User: The target is FeoA from Campylobacterales: MITLSQLNAGEKAFVTHIEADGELKQRLFSLGLRRGSHLKIKATSIAKSTMEIEVGSTLLALRFEEAKSIGVQRA
The starting nanobody, numbered sequentially along its chain: QVQLQESGGGLVQAGGSLRLSCKASGISSRDYTTTWYRQAPGKERELVALINPAGRPGTVDSVKGRFTISRDNVQNTVYLEMNNLKPEDTAVYYCNADRDELGLDYWGQGTQVTVSS

A model of the two together, with the target as the first chain:
């Protein structure tokens, strides 16, 4: 089992589960990220501990800590 | 009242094929992510494949190239086409339909797939 935080720029995946609760979970859902979403890693920043992902036509910025809550399967 | 009904399981020899169906009533499958899970005796339930509302499929590596998931919106049914079956594919297969954002989560009763050598 791998999490979104383990992916590098250029990789594609789909979401298998989201273990986030509360405001984070609602924010992810409002942005279209849920089980079954396909995504592509656009960029990562180790210095800022963030990653940018593309979900459909939307670009999301997530902290690695948040991305650890998102289970994925590489596509 | 929402119901998911799996069908199409059975006994098949290694190398054979089966097509599982998950027919929904009370919801439109196109509005849900439909996921096939499987559970072998003594093992945890594992995700096998899913199809999202947009119709984009995803499969896990262990079945990639052998299993195909698809959805027929007219029949309100999600299919799992299983080819080149192996004894390790033996399990009860469950379909799940979920809309995480609404807290909705529905399960079928499961269908047994047994692959003999």
């Amino acid at each position: 089992m791998i999490t979104l935080s383990q992916l590098n720029a250029g990789e594609k995946a789909f979401v298998t589960h989201i273990e986030a609760d509360g405001e984070l979970k609602q924010r992810l859902f409002s942005l279209g990220l849920r089980r079954g979403s396909h995504l592509k890693i656009k960029a990562t920043s180790i210095a800022k501990s963030t990653m940018e992902i593309e979900v459909g036509s939307t670009l999301l910025a997530l902290r690695f800590e948040e991305a650890k809550s998102i289970g994925v399967q590489r596509a | 009242q929402v119901q998911l009904q799996e069908s199409g399981g059975g006994l098949v020899q290694a190398g054979g094929s089966l097509r599982l169906s998950c027919k929904a009533s009370g919801i439109s499958s196109r509005d849900y992510t439909t996921t096939w899970y499987r559970q072998a005796p003594g093992k945890e339930r594992e995700l096998v494949a899913l199809i999202n509302p947009a119709g984009r499929p995803g499969t896990v590596d262990s079945v990639k190239g052998r299993f195909t998931i698809s959805r027929d919106n007219v029949q309100n049914t999600v299919y799992l086409e299983m080819n080149n079956l192996k004894p390790e594919d033996t399990a009860v297969y469950y379909c799940n339909a979920d809309r995480d954002e609404l807290g909705l989560d529905y399960w079928g009763q499961g269908t047994q797939v047994t692959v003999s050598s």

Model: All structures and effects here are predictions, with no binding measurements behind them.

User: The binder's D100, in CDR3, rests against target F29. What does D100V do?

Model: Predicted binding is much weaker, with no reliable pose. Valine may suit F29, but it probably gives up a useful negative charge near target R34 and R35.

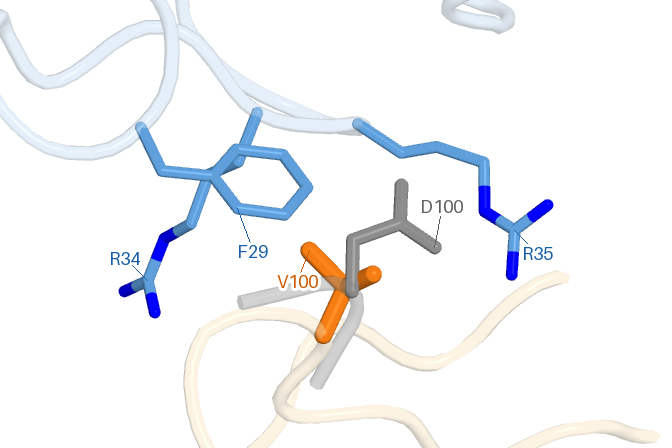
D100V near target F29, R34 and R35, with the old side chain gray, the new one orange and target residues blue. Only one of the repeated predictions is pictured each time, with dashes for its possible hydrogen bonds; some don't hold up in repeat predictions, and the text doesn't count them.

User: In CDR2, R56 lies against target H38. How about R56E?

Model: Predicted affinity increases, and this candidate becomes the baseline. E56 still touches H38, so the gain may come from shedding a positive charge near an arginine-rich surface.

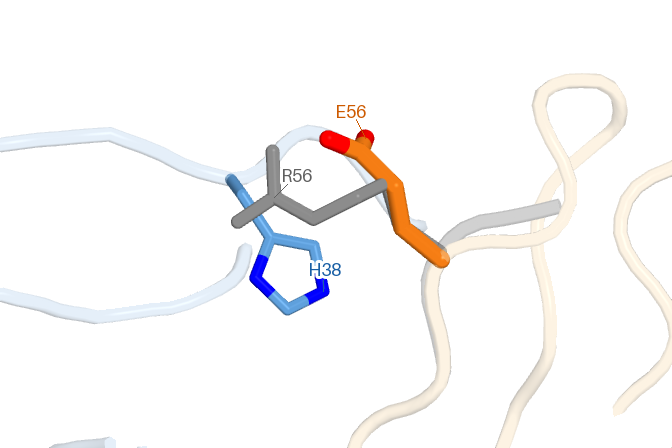
R56E beside target H38.

User: T33 in CDR1 touches target R35 and hydrogen-bonds to its backbone. What happens with T33D?

Model: The substitution is expected to hurt badly, and no dependable complex emerges. Aspartate likely cannot replace the threonine hydroxyl as a donor to the backbone, despite the positive charge nearby.

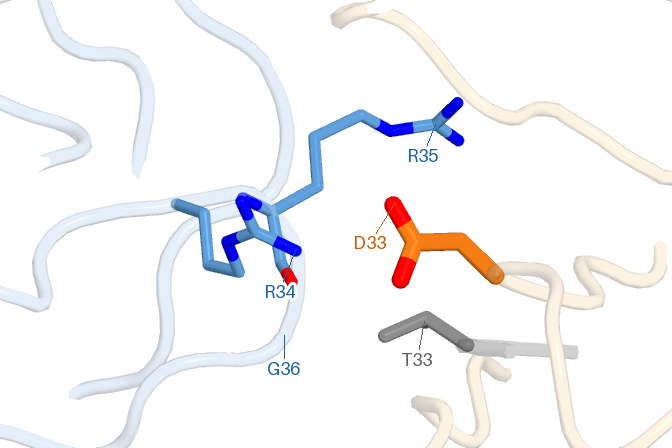
T33D with target R34, R35 and G36.

User: L50 in CDR2 covers target F14 and G36, while R99 in CDR3 grazes target R34. And L50D/R99N?

Model: Predicted affinity decreases sharply, and the binder's placement is uncertain. Burying a charge against F14 could be costly, though this pair does not separate the two effects.

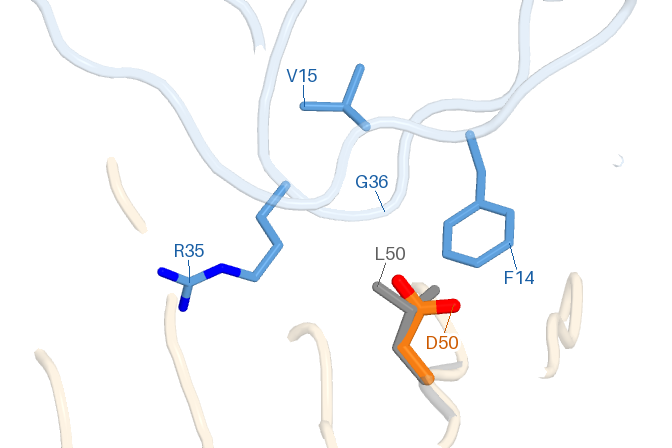
L50D, overlaid on the earlier pose, with target F14, V15, R35 and G36.

User: What if L50Y alone puts a ring against target F14 and G36?

Model: Predicted binding is far weaker, without a trustworthy pose. The space that holds leucine may be too tight for tyrosine.

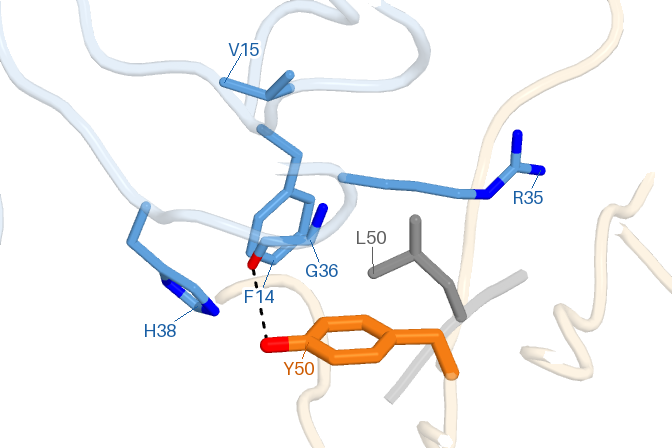
L50Y among target F14, V15, R35, G36 and H38.

User: Y32 in CDR1 has no consistent target contact, and R99 only brushes target R34. How does Y32F/R99M fare?

Model: Predicted affinity is essentially unchanged, so the baseline stays. F32 makes no stable contact, M99 still skims R34, and binder E101 loses its contact with target F29. Both substituted positions seem peripheral.

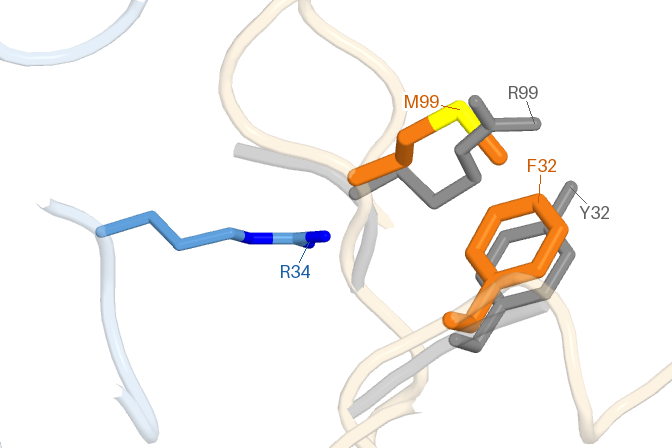
Y32F/R99M with target R34.

User: Back at the leucine on target F14 and G36, what about L50P?

Model: It is expected to hurt greatly, and the pose cannot be trusted. Proline probably distorts the binder's strand and fills less of the space over F14.

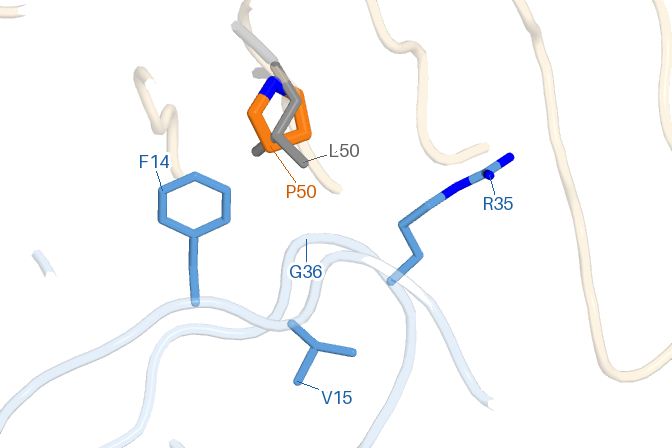
L50P near target F14, V15, R35 and G36.

User: E101 in CDR3 touches target F29 and R34, forming a salt bridge with the latter. What follows from E101L?

Model: Predicted binding stays about level, and the baseline is kept. L101 contacts target I18, K25 and F29, and its backbone hydrogen-bonds to K25. Binder L50 now reaches target R35, and binder R99 gains a backbone hydrogen bond with R34. These additions plausibly offset the lost salt bridge.

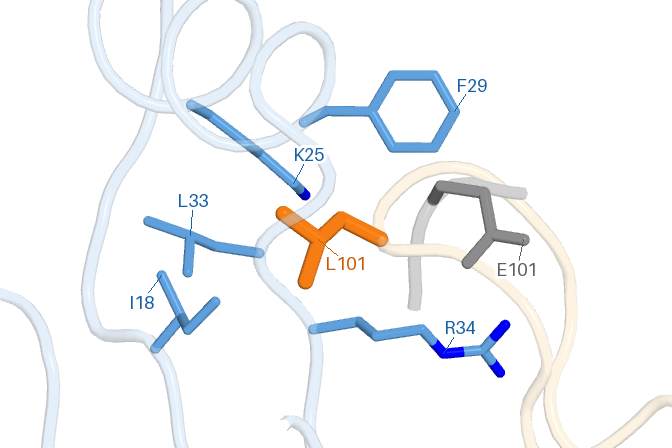
E101L with target I18, K25, F29, L33 and R34.

User: T33 and CDR2's N52 touch target R35 and G36 respectively, each hydrogen-bonding to the backbone. What about T33S/N52F?

Model: Predicted affinity decreases steeply, with no convincing pose. Serine keeps a hydroxyl, whereas phenylalanine cannot supply asparagine's hydrogen bond. That makes N52F a suspect, but neither substitution is isolated.

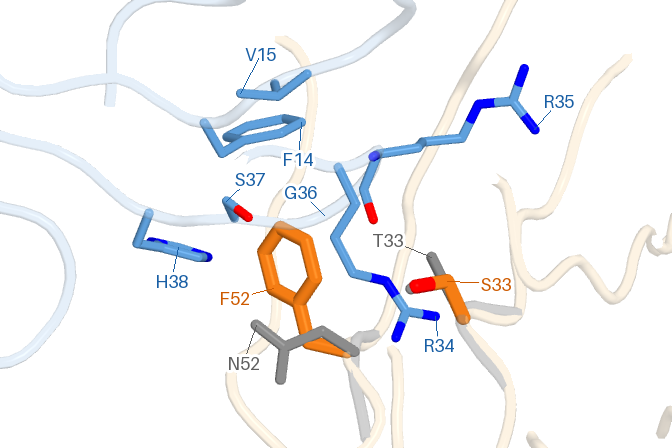
T33S/N52F, overlaid on the earlier pose, near target F14, R35, G36 and H38.

User: T33E/E101Y replaces the threonine bonded to target R35 and the glutamate on target F29 and R34. The result?

Model: Much weaker binding is predicted, and no arrangement is well supported. An acid at 33 may disrupt the backbone contact, as suggested for T33D, though tyrosine's bulk could contribute.

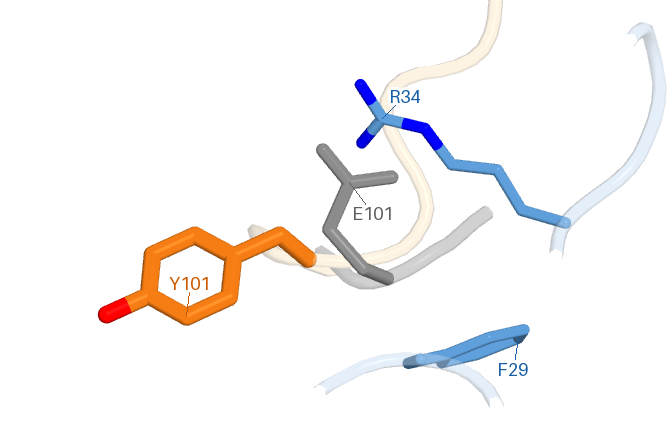
E101Y beside target F29 and R34.

User: D100 leans on target F29. What does lengthening it with D100E do?

Model: Predicted binding is stronger, making this the baseline, with E56 retained. E100 still touches F29 and now also lies against target R35, forming a salt bridge and a hydrogen bond to its backbone. The extra methylene apparently supplies the reach.

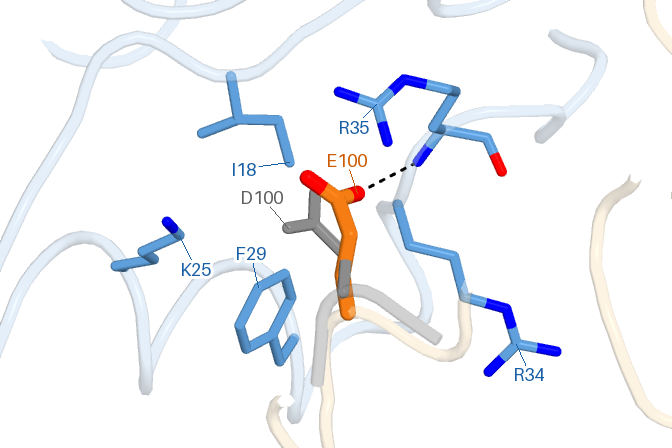
D100E with target I18, K25, F29, R34 and R35.

User: L50 now contacts target F14, R35 and G36, and G58 in CDR2 just skims target F14 and H38. How about L50K/G58D?

Model: The pair is expected to hurt severely, leaving no credible pose. Lysine might be repelled by R35 and aspartate might crowd F14, but their shares are unknown.

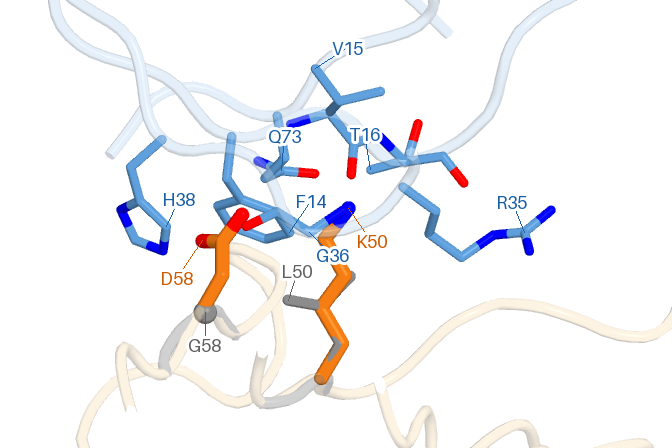
L50K/G58D, overlaid on the earlier pose, near target F14, R35, G36 and H38.

User: D98 in CDR3 forms a salt bridge with target R35. What about D98W?

Model: Predicted affinity decreases greatly. W98 lies against R35, which gains a hydrogen bond from binder N96 and a salt bridge with binder D105 but loses all its contacts with binder E100. The bulky ring probably displaces the arginine from that partner.

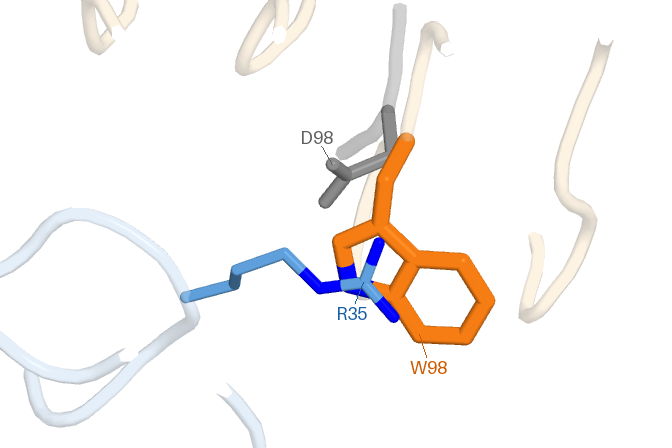
D98W beside target R35.

User: G58 makes only glancing contact with target F14 and H38. What does G58A change?

Model: Predicted binding is much weaker, although A58 now sits against F14. The contacts do not explain this; perhaps the site needs glycine's small size or backbone freedom.

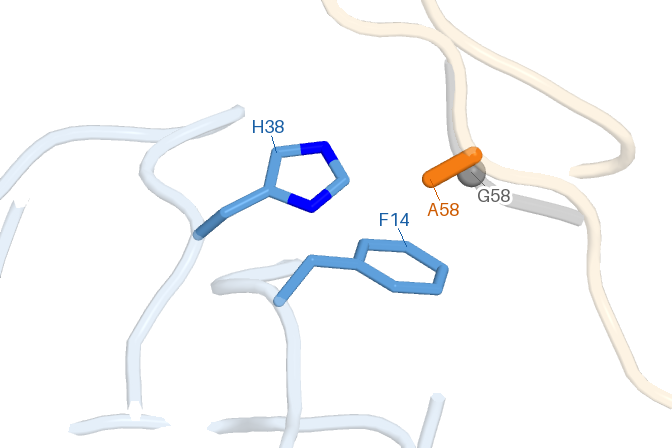
G58A with target F14 and H38.

User: And G58L, at that same glycine near target F14 and H38?

Model: Here too predicted affinity decreases markedly, this time without a reliable pose. That fits a site with little room for any side chain.

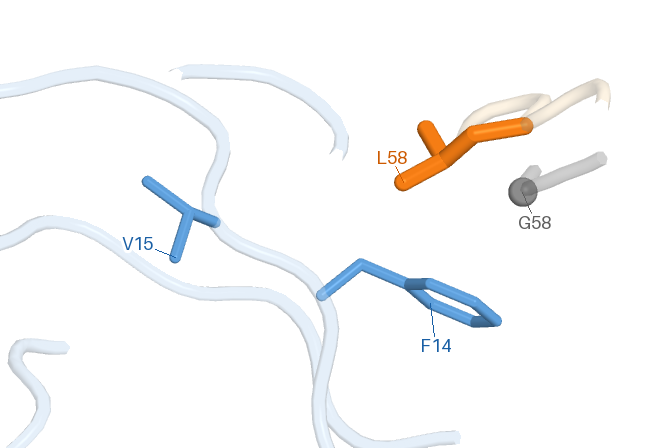
G58L near target F14 and V15.

User: E56 touches target H38, and D98 pairs with target R35. How does E56L/D98S do?

Model: The pair is expected to help, and both substitutions enter the baseline. L56 keeps the H38 contact. S98 hydrogen-bonds to target R35, as binder T35 and N96 now do, while binder T33 keeps its hydrogen bond but no longer rests on the arginine. A small serine may let R35 settle among several partners, though neither substitution can be credited alone.

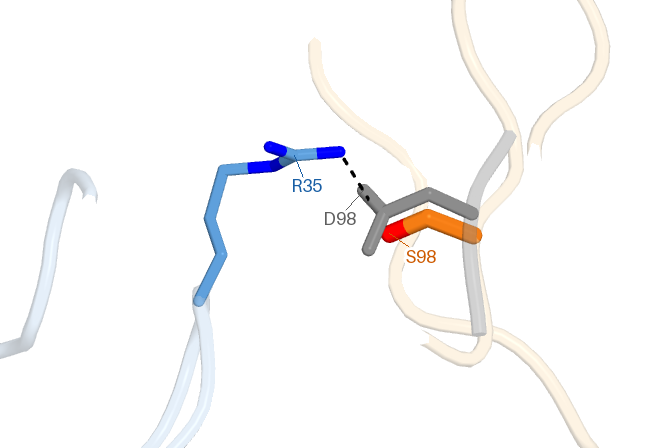
D98S beside target R35.

User: Which design comes out best overall?

Model: This last candidate, carrying R56L/D98S/D100E relative to the start, has far stronger predicted binding than the original and a confidently modelled interface: QVQLQESGGGLVQAGGSLRLSCKASGISSRDYTTTWYRQAPGKERELVALINPAGLPGTVDSVKGRFTISRDNVQNTVYLEMNNLKPEDTAVYYCNASREELGLDYWGQGTQVTVSS

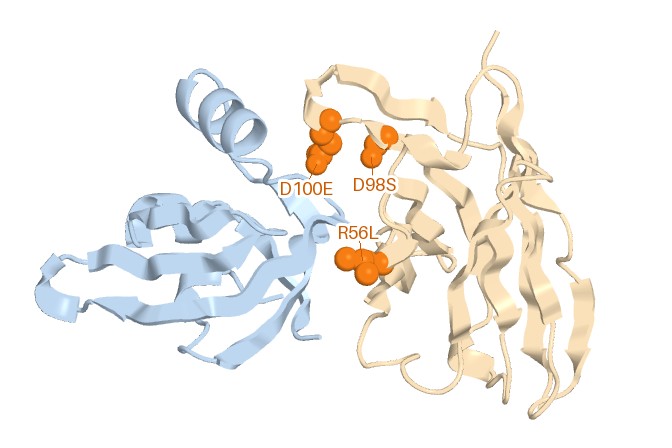
The final complex, with the target pale blue, the binder pale orange and side chains differing from the start as orange spheres.

User: So what does this target want from a binder?

Model: The predictions favor surrounding target R35 with polar partners: salt bridges from binder E100 and D105, and hydrogen bonds from binder T35, Y37, N96 and S98. Position 100 does best with glutamate, which spans target F29 and R35. Binder T33, N52 and P57 hydrogen-bond to the target's R35, G36 and H38, and are best left in place.

Over target F14 and G36, the predictions favor leucine at binder 50, with glycine nearby at 58. Beside target H38, binder 56 takes glutamate or leucine in preference to arginine. Binder 101 accepts glutamate or leucine against target F29, and 32 and 99 appear tolerant. In the framework, L47 meets target T16, V60 and D61 meet target Q73, and K64 meets target R74, though none of these is varied.

The predictions disfavor acids at binder 33, valine at 100, bulk at 98, and every replacement tried at 50 and 58.